Antibody side chains at the surface of FluMu gp41

The target was Mu-like prophage FluMu protein gp41 from Gallibacterium, possibly a single domain of it. Its site consisted of several helices and adjoining loops, where acidic side chains lay among polar and hydrophobic ones. The binder was an antibody Fv, numbered here sequentially along each chain. All structures and binding effects described were computed, and none was measured.

Target sequence: MDKLLLGITYQNHVHYHFDVLPLTLAGECQAMEVIENLGLHDIDTLNYQQQRLVELAYLAQQMTIEGIPRDVLTPEFLFNALTTDDYVLINEKIADMRKKRIDAGANQASNSVD

Starting design: VH: QVQLQESGPGLVKPSETLSLTCTVSGFSITESNSHWVRQAPGKGLEWLGVIFYDGETSYNTPFTSRLTISVDTSKNQFSLKLSSVTAADTAVYYCARYDKSGRAHWGQGTLVTVSS VL: EIVLTQSPDFQSVTPKEKVTITCRASQSVYFGLHWYQQKPDQSPKLLIKHASTLLSGIPSRFSGSGSGTDFTLTINSLEAEDAATYYCQQKLYIPETFGQGTKLEIK

At the start, the heavy chain gathered around the target stretch from Asp44 to Gln50. The light chain spread over target Leu23, Met32, Tyr48, Glu55, Tyr58 and Gln62, and light Lys91 formed a salt bridge with target Asp44.

Once light Gln27His and light Leu55Gln were introduced, the predicted interaction strengthened greatly. Neither original residue had a steady target contact. Afterwards, light His27 in CDR-L1 only grazed target Ala95, and light Gln55 in CDR-L2 still had no partner. The gains lay elsewhere: light Lys49 formed salt bridges with target Asp42 and Asp44, and light His50 settled against target Asp42. Meanwhile, heavy Asn33 lost its backbone-to-backbone hydrogen bond with target Asp44, and heavy Tyr53 left target Thr45. The benefit was probably indirect, through better placement of the light chain beside the acidic residues. Both edits were carried forward.

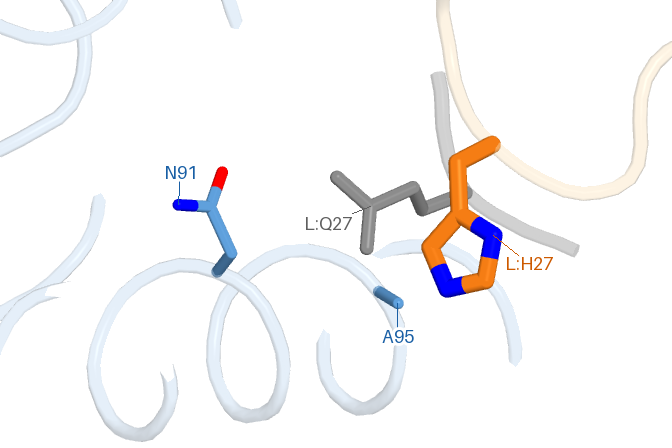
Light Gln27His is shown near target Asn91 and Ala95, with the old side chain gray, the new one orange and the target residues blue. In every panel, a dashed line is a polar contact in that particular model; only those that persist from model to model count as bonds in the text.

Next to the best design so far, the heavy Asn33Ser variant was predicted to bind far worse. In CDR-H1, the asparagine had hydrogen-bonded to the backbone of target Asp44 and Leu46. The variant could not be placed reliably on the target, so its contacts were unknown. Serine is shorter and lacks the separate donor and acceptor groups of an amide, so it probably could not span the same stretch of backbone.

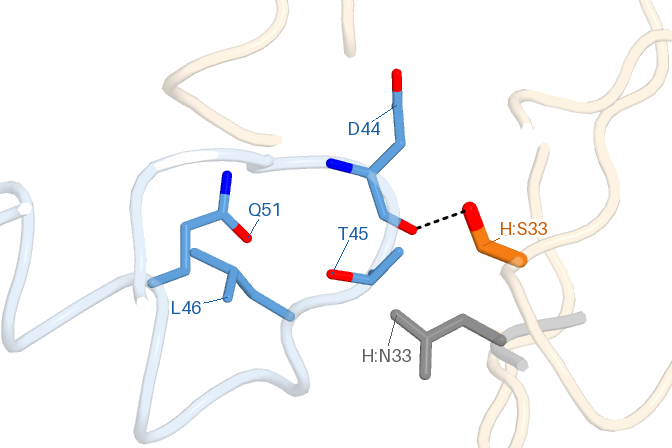
Heavy Asn33Ser is shown with target Asp44, Thr45, Leu46 and Gln51.

Heavy Tyr53Ile with light His27Gln gave a far worse predicted binder, with no dependable bound arrangement. Heavy Tyr53 in CDR-H2 had rested on target Leu46 and Asn47 and hydrogen-bonded to target Gln50. Isoleucine offers neither a flat ring nor a hydroxyl. That seemed a likelier cause than losing the marginal contact of light His27, although this variant did not separate the edits.

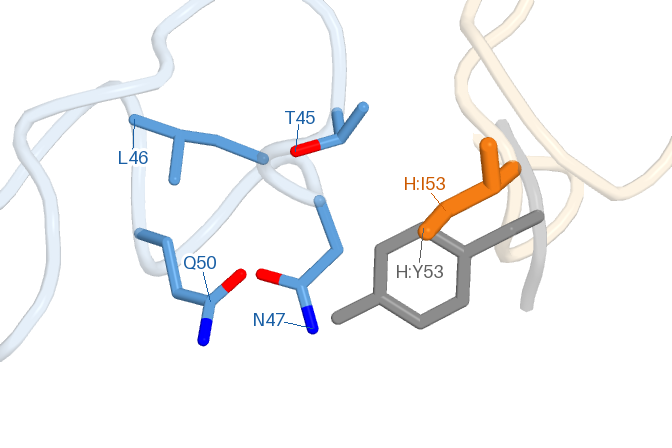
Heavy Tyr53Ile is shown with target Thr45, Leu46, Asn47 and Gln50.

With light Phe31His and light Tyr93Arg in place, the modelled interaction remained about as strong. In CDR-L1, the phenylalanine had lain against target Glu28 and Met32, whereas histidine hydrogen-bonded to the glutamate and left the methionine. In CDR-L3, arginine kept the tyrosine's contact with target Glu55, adding a salt bridge to it and a hydrogen bond to target Asn91. The new polar bonds may only have repaid the lost packing and the cost of shedding water. Neither edit was kept.

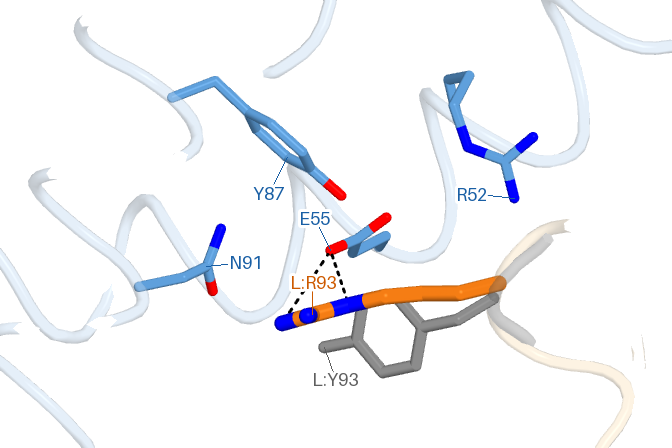
Light Tyr93Arg is shown with target Arg52, Glu55, Tyr87 and Asn91.

Compared with the best design so far, the light Ile94Leu variant was expected to bind far worse. This CDR-L3 residue touched target Tyr48 both before and after, so the contacts did not explain the loss. The two side chains are equal in size but branch at different carbons, which may have mattered to the fit or the shape of the loop.

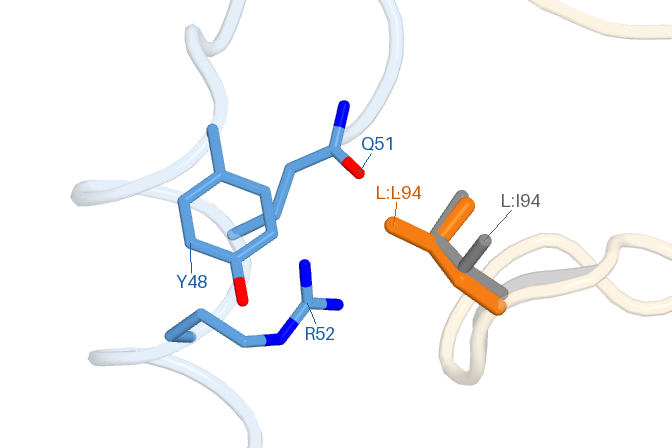
Light Ile94Leu is shown with target Tyr48, Gln51 and Arg52.

Heavy Glu56Thr with light Phe31Arg made a better predicted binder. Heavy position 56 in CDR-H2 had no steady contact in either form. Light Arg31 stayed against target Met32 but gave up the phenylalanine's contact with target Glu28. Elsewhere, light His50 gained hydrogen bonds to the backbone of target His41 and Ile43 and packed against the latter. Removing a negative charge and adding a positive one plausibly suited this acidic site, though neither edit could be credited alone. Both were carried forward.

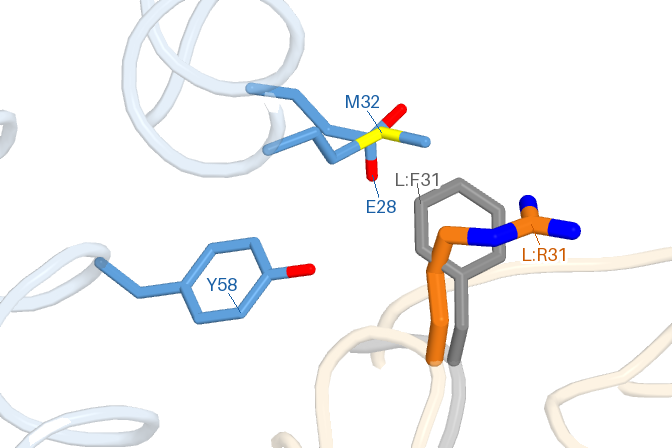
Light Phe31Arg is shown with target Glu28, Met32 and Tyr58.

Once light Tyr30Phe and light Tyr93Arg were introduced, the computed interaction weakened sharply, and no reliable complex emerged. Light Tyr30 in CDR-L1 had packed against target Leu23 and Tyr58 while hydrogen-bonding to target Gln62. Phenylalanine keeps the ring but lacks the hydroxyl. Because arginine at light position 93, facing target Glu55, had been tolerated in an earlier pairing, suspicion fell mainly on the missing hydroxyl.

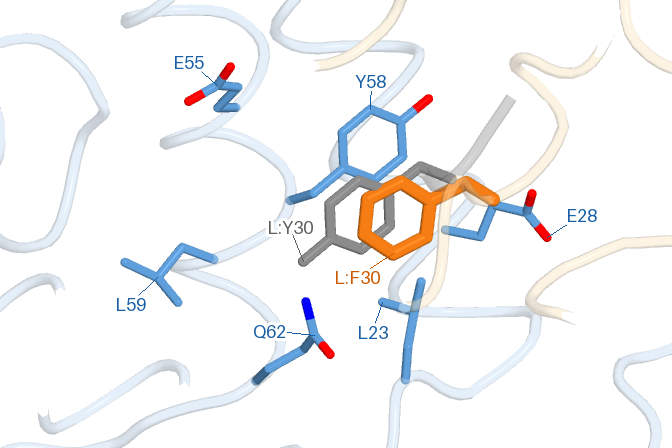
Light Tyr30Phe is shown with nearby target residues including Leu23, Tyr58 and Gln62.

Against the best design so far, the variant with heavy Tyr53Ile and light Arg31Lys was predicted to bind far worse. Its position on the target was uncertain. Lysine preserved the charge of the arginine that had touched target Met32, whereas isoleucine again removed the ring and hydroxyl facing target Leu46, Asn47 and Gln50. A repeated loss with a different companion edit pointed toward the heavy-chain change.

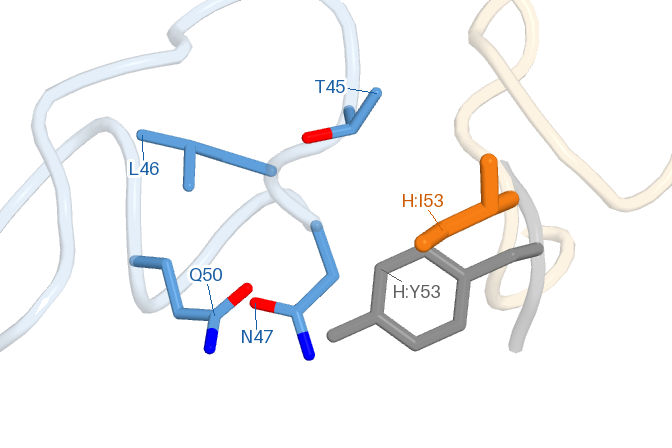
Heavy Tyr53Ile is shown beside target Leu46, Asn47 and Gln50.

Heavy Tyr53Lys alone yielded a worse predicted binder. The lysine hydrogen-bonded to the backbone of target Thr45 but did not reproduce the tyrosine's packing or its bond to target Gln50. Heavy Asp54 also lost its hydrogen bond to target Asn47, and heavy Asn33 its bond to target Asp44, although light His34 gained one to that aspartate. The ring therefore seemed to help position its neighbors as well as making contacts of its own.

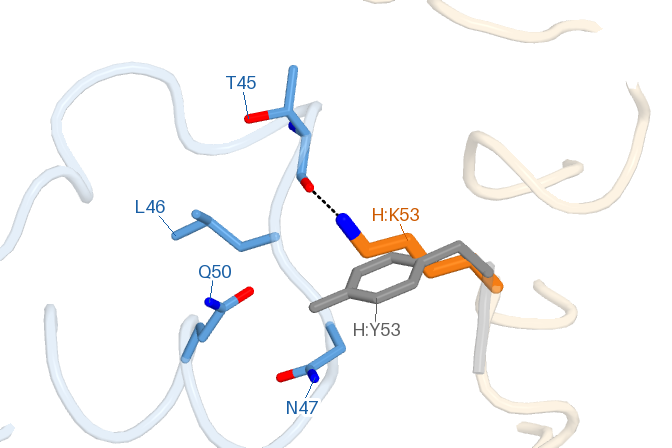
Heavy Tyr53Lys is shown with target Thr45, Leu46, Asn47 and Gln50.

When heavy Tyr98Lys and light His50Tyr were introduced, the predicted interaction became much weaker. In CDR-H3, lysine kept the tyrosine's contact with target Asp44 and formed salt bridges with target Asp42 and Asp44, but light Lys49 lost its bridges to the same residues. In CDR-L2, the new tyrosine retained only the backbone hydrogen bond to target Ile43, losing the histidine's packing and its bond to target His41. The added charge appeared to displace an existing partner, while the larger ring may have fitted poorly.

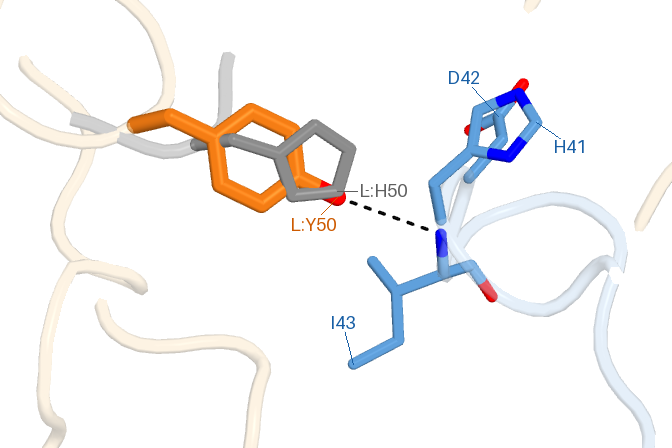
Light His50Tyr is shown with target His41, Asp42 and Ile43.

Next to the best design so far, the variant carrying heavy Phe52Tyr and light Tyr93Leu was computed to bind far worse. Heavy position 52 in CDR-H2 still lay against target Asn47 and Tyr48, and light position 93 still met target Glu55. Further away, light His50 lost its bond to target His41, and light Lys91 its packing against target Asp44. The contacts at the edited positions offered no explanation, and either the added hydroxyl or the lost ring could have been responsible.

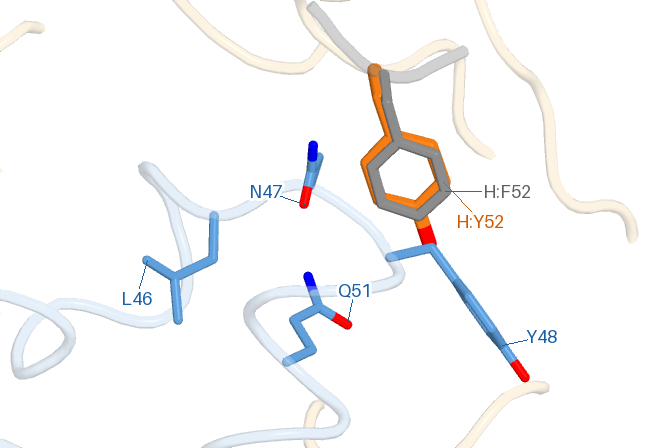
Heavy Phe52Tyr is shown with target Leu46, Asn47, Tyr48 and Gln51.

Heavy Asp54His with light Tyr30Gln produced a much poorer predicted binder that could not be placed with confidence. Heavy Asp54 in CDR-H2 had hydrogen-bonded to target Asn47, and histidine changed both its shape and its charge. Glutamine could in principle bond to target Gln62, but it has no ring to lay against target Leu23 and Tyr58. Either chain, or both, may have lost its hold.

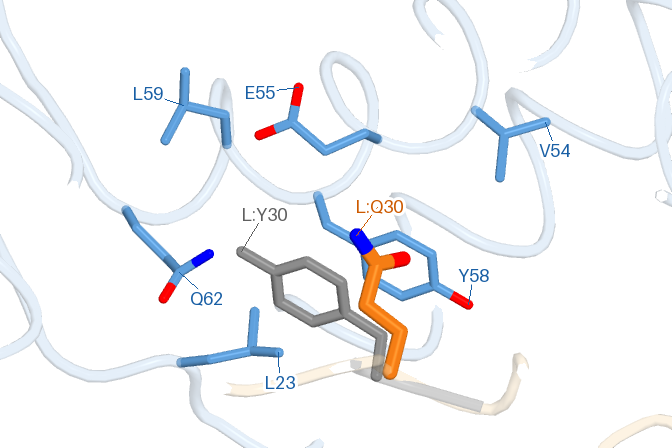
Light Tyr30Gln is shown with the variant laid onto the earlier design's pose, near target Leu23, Tyr58 and Gln62.

Once light Tyr30Ile and light Lys49Arg were made, the modelled interaction weakened greatly, leaving no trustworthy bound structure. Isoleucine kept hydrophobic character at light position 30, but its side chain could not bond to target Gln62. Arginine kept the charge of the framework lysine that had bridged target Asp42 and Asp44, though in a bulkier group. The result fitted a need for light Tyr30 and left the arginine's own effect unresolved.

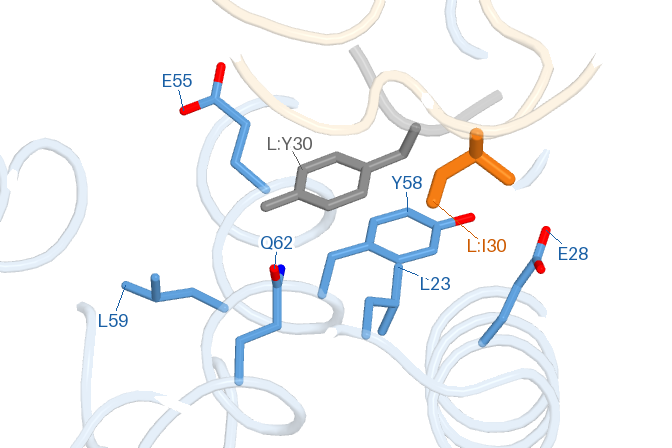
Light Tyr30Ile is shown with nearby target residues including Leu23, Tyr58 and Gln62.

Relative to the best design so far, the light His27Gln variant was predicted to bind better. Restoring the glutamine removed a glancing contact with target Ala95 and supplied no steady replacement. Light His34 gained a hydrogen bond to target Asp44, light Lys91 ceased to pack against that residue, and light Leu92 shifted from target Glu55 to Ile43. The benefit was presumably indirect, and the edit was carried forward. It also suggested that light Leu55Gln had been the useful half of the first pair, and heavy Tyr53Ile the harmful partner of this same reversion earlier.

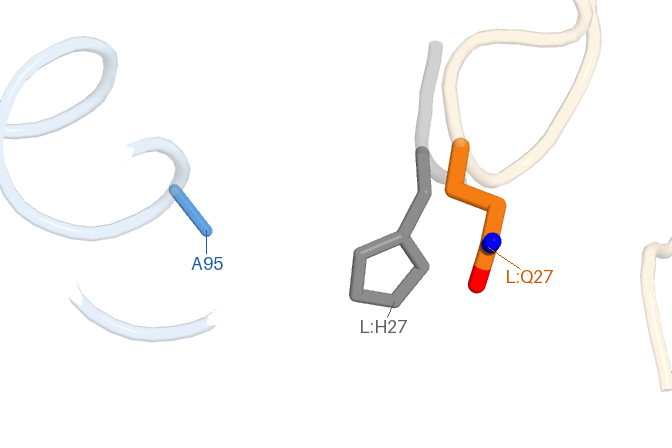
Light His27Gln is shown with target Ala95.

Heavy Phe52Val gave a far worse binder in the predictions, with no well-defined complex. The phenylalanine had covered target Asn47 and Tyr48. Valine is also hydrophobic but is short and branched, and it probably could not reach across that surface. As this edit came alone, it argued that hydrophobicity by itself was insufficient here.

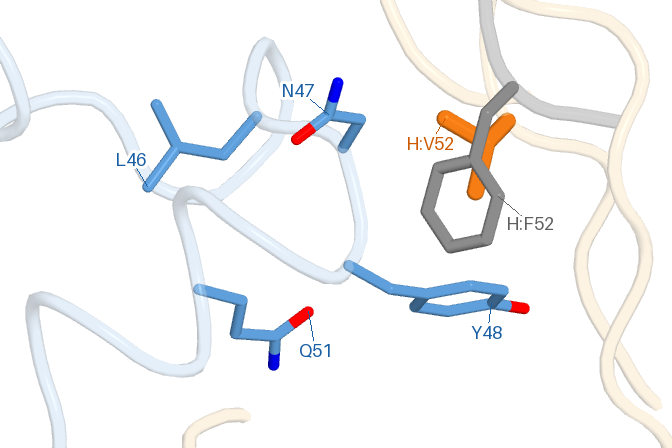
Heavy Phe52Val is shown with target Leu46, Asn47, Tyr48 and Gln51.

With heavy Tyr53Arg and light Arg31Lys introduced, the predicted interaction weakened steeply, and the new contacts could not be established. Heavy Tyr53 had by then been hydrogen-bonding to both target Asn47 and Gln50 in addition to its packing, while light Arg31 had rested on target Met32. A flexible cation was probably again a poor substitute for the tyrosine, although a cost from the light-chain edit could not be excluded.

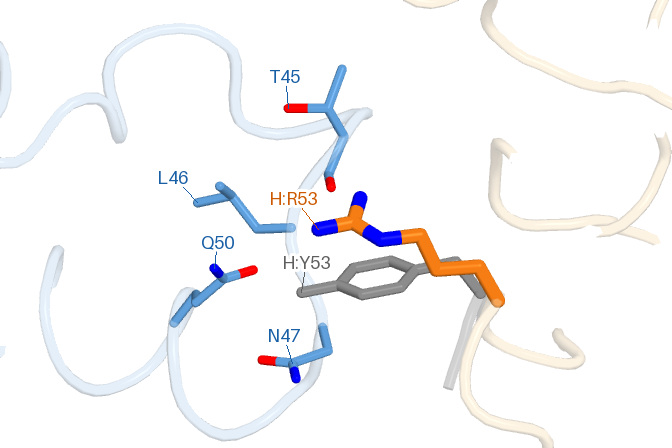
Heavy Tyr53Arg is shown with the variant laid onto the earlier design's pose, near target Thr45, Leu46, Asn47 and Gln50.

Beside the best design so far, the variant with heavy Tyr53His and heavy Tyr98Arg was expected to bind far worse. The histidine engaged target Thr45 in place of Leu46, Asn47 and Gln50, suggesting that a smaller ring could not do the tyrosine's work. The arginine added a salt bridge to target Asp44, which also gained hydrogen bonds from heavy Asn33 and His35. However, light Lys49 lost its salt bridges and light His34 its hydrogen bond. A cation at heavy position 98 again seemed to compete with the light chain.

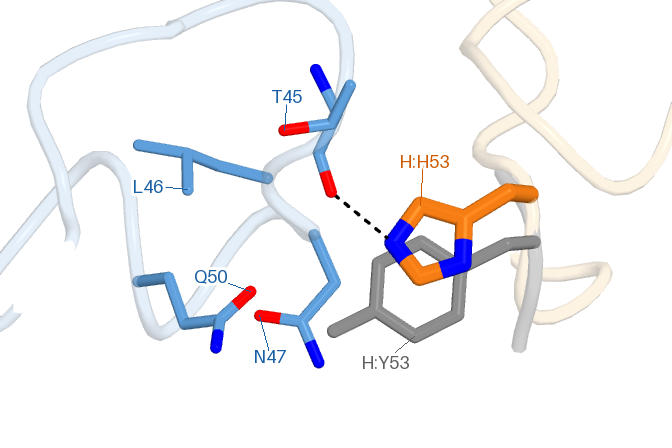
Heavy Tyr53His is shown with target Thr45, Leu46, Asn47 and Gln50.

Light His50Arg with light Tyr93His made a far worse predicted binder. Arginine formed a salt bridge with target Asp42 but gave up the original histidine's packing and its backbone bonds to target His41 and Ile43. Light His93 stayed against target Glu55 and added a hydrogen bond to it, and light Thr69 came to touch target Arg98. The new salt bridge probably did not repay the lost close fit, though the edits were not tested apart.

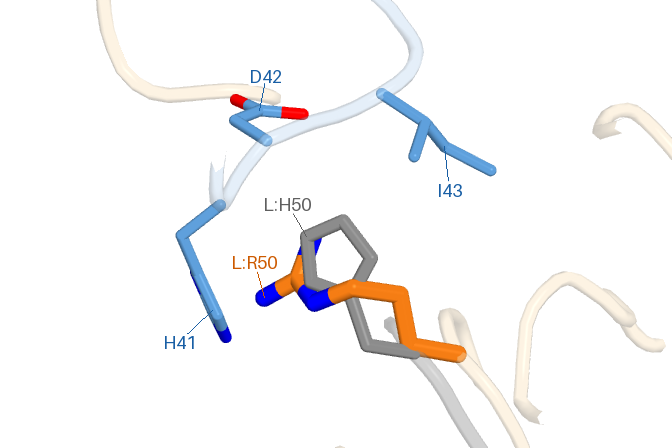
Light His50Arg is shown with target His41, Asp42 and Ile43.

The best design overall was the one obtained by the lone light His27Gln edit. It differed from the start by heavy Glu56Thr, light Phe31Arg and light Leu55Gln, and it was predicted to bind far better, with a confidently modelled interface.

Final design: VH: QVQLQESGPGLVKPSETLSLTCTVSGFSITESNSHWVRQAPGKGLEWLGVIFYDGTTSYNTPFTSRLTISVDTSKNQFSLKLSSVTAADTAVYYCARYDKSGRAHWGQGTLVTVSS VL: EIVLTQSPDFQSVTPKEKVTITCRASQSVYRGLHWYQQKPDQSPKLLIKHASTLQSGIPSRFSGSGSGTDFTLTINSLEAEDAATYYCQQKLYIPETFGQGTKLEIK

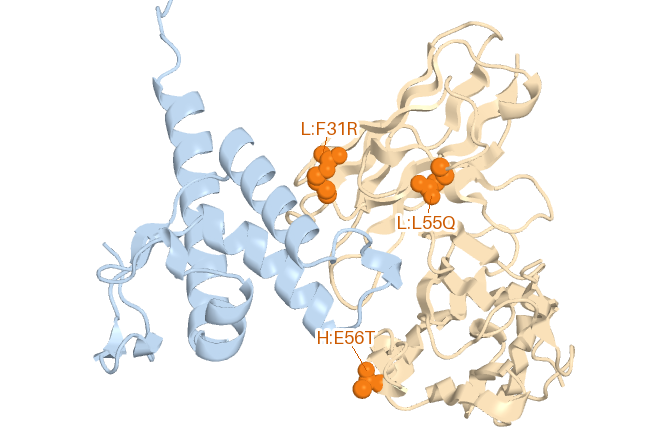
The whole final complex is shown with the target pale blue, the binder pale orange and the side chains that differ from the start as orange spheres.

The predictions favored a binder that closely followed the target from His41 to Gln50. At the acidic end, they favored lysines at light positions 49 and 91 for salt bridges, histidines at light positions 34 and 50 for hydrogen bonds, and an uncharged tyrosine at heavy position 98. Further along, they favored the amide of heavy Asn33 against the target backbone, the rings of heavy Phe52 and Tyr53, heavy Asp54 beside target Asn47, and light Ile94 against target Tyr48. Across the site, light Tyr30 appeared to need both ring and hydroxyl, while light positions 31 and 93 accepted arginine in some combinations.

The predictions argued against replacing the aromatic anchors, shortening heavy Asn33, changing the branching of light Ile94, or adding cations where the target aspartates already had partners. The computed gains came from edits at peripheral or noncontacting positions that left those central side chains in place.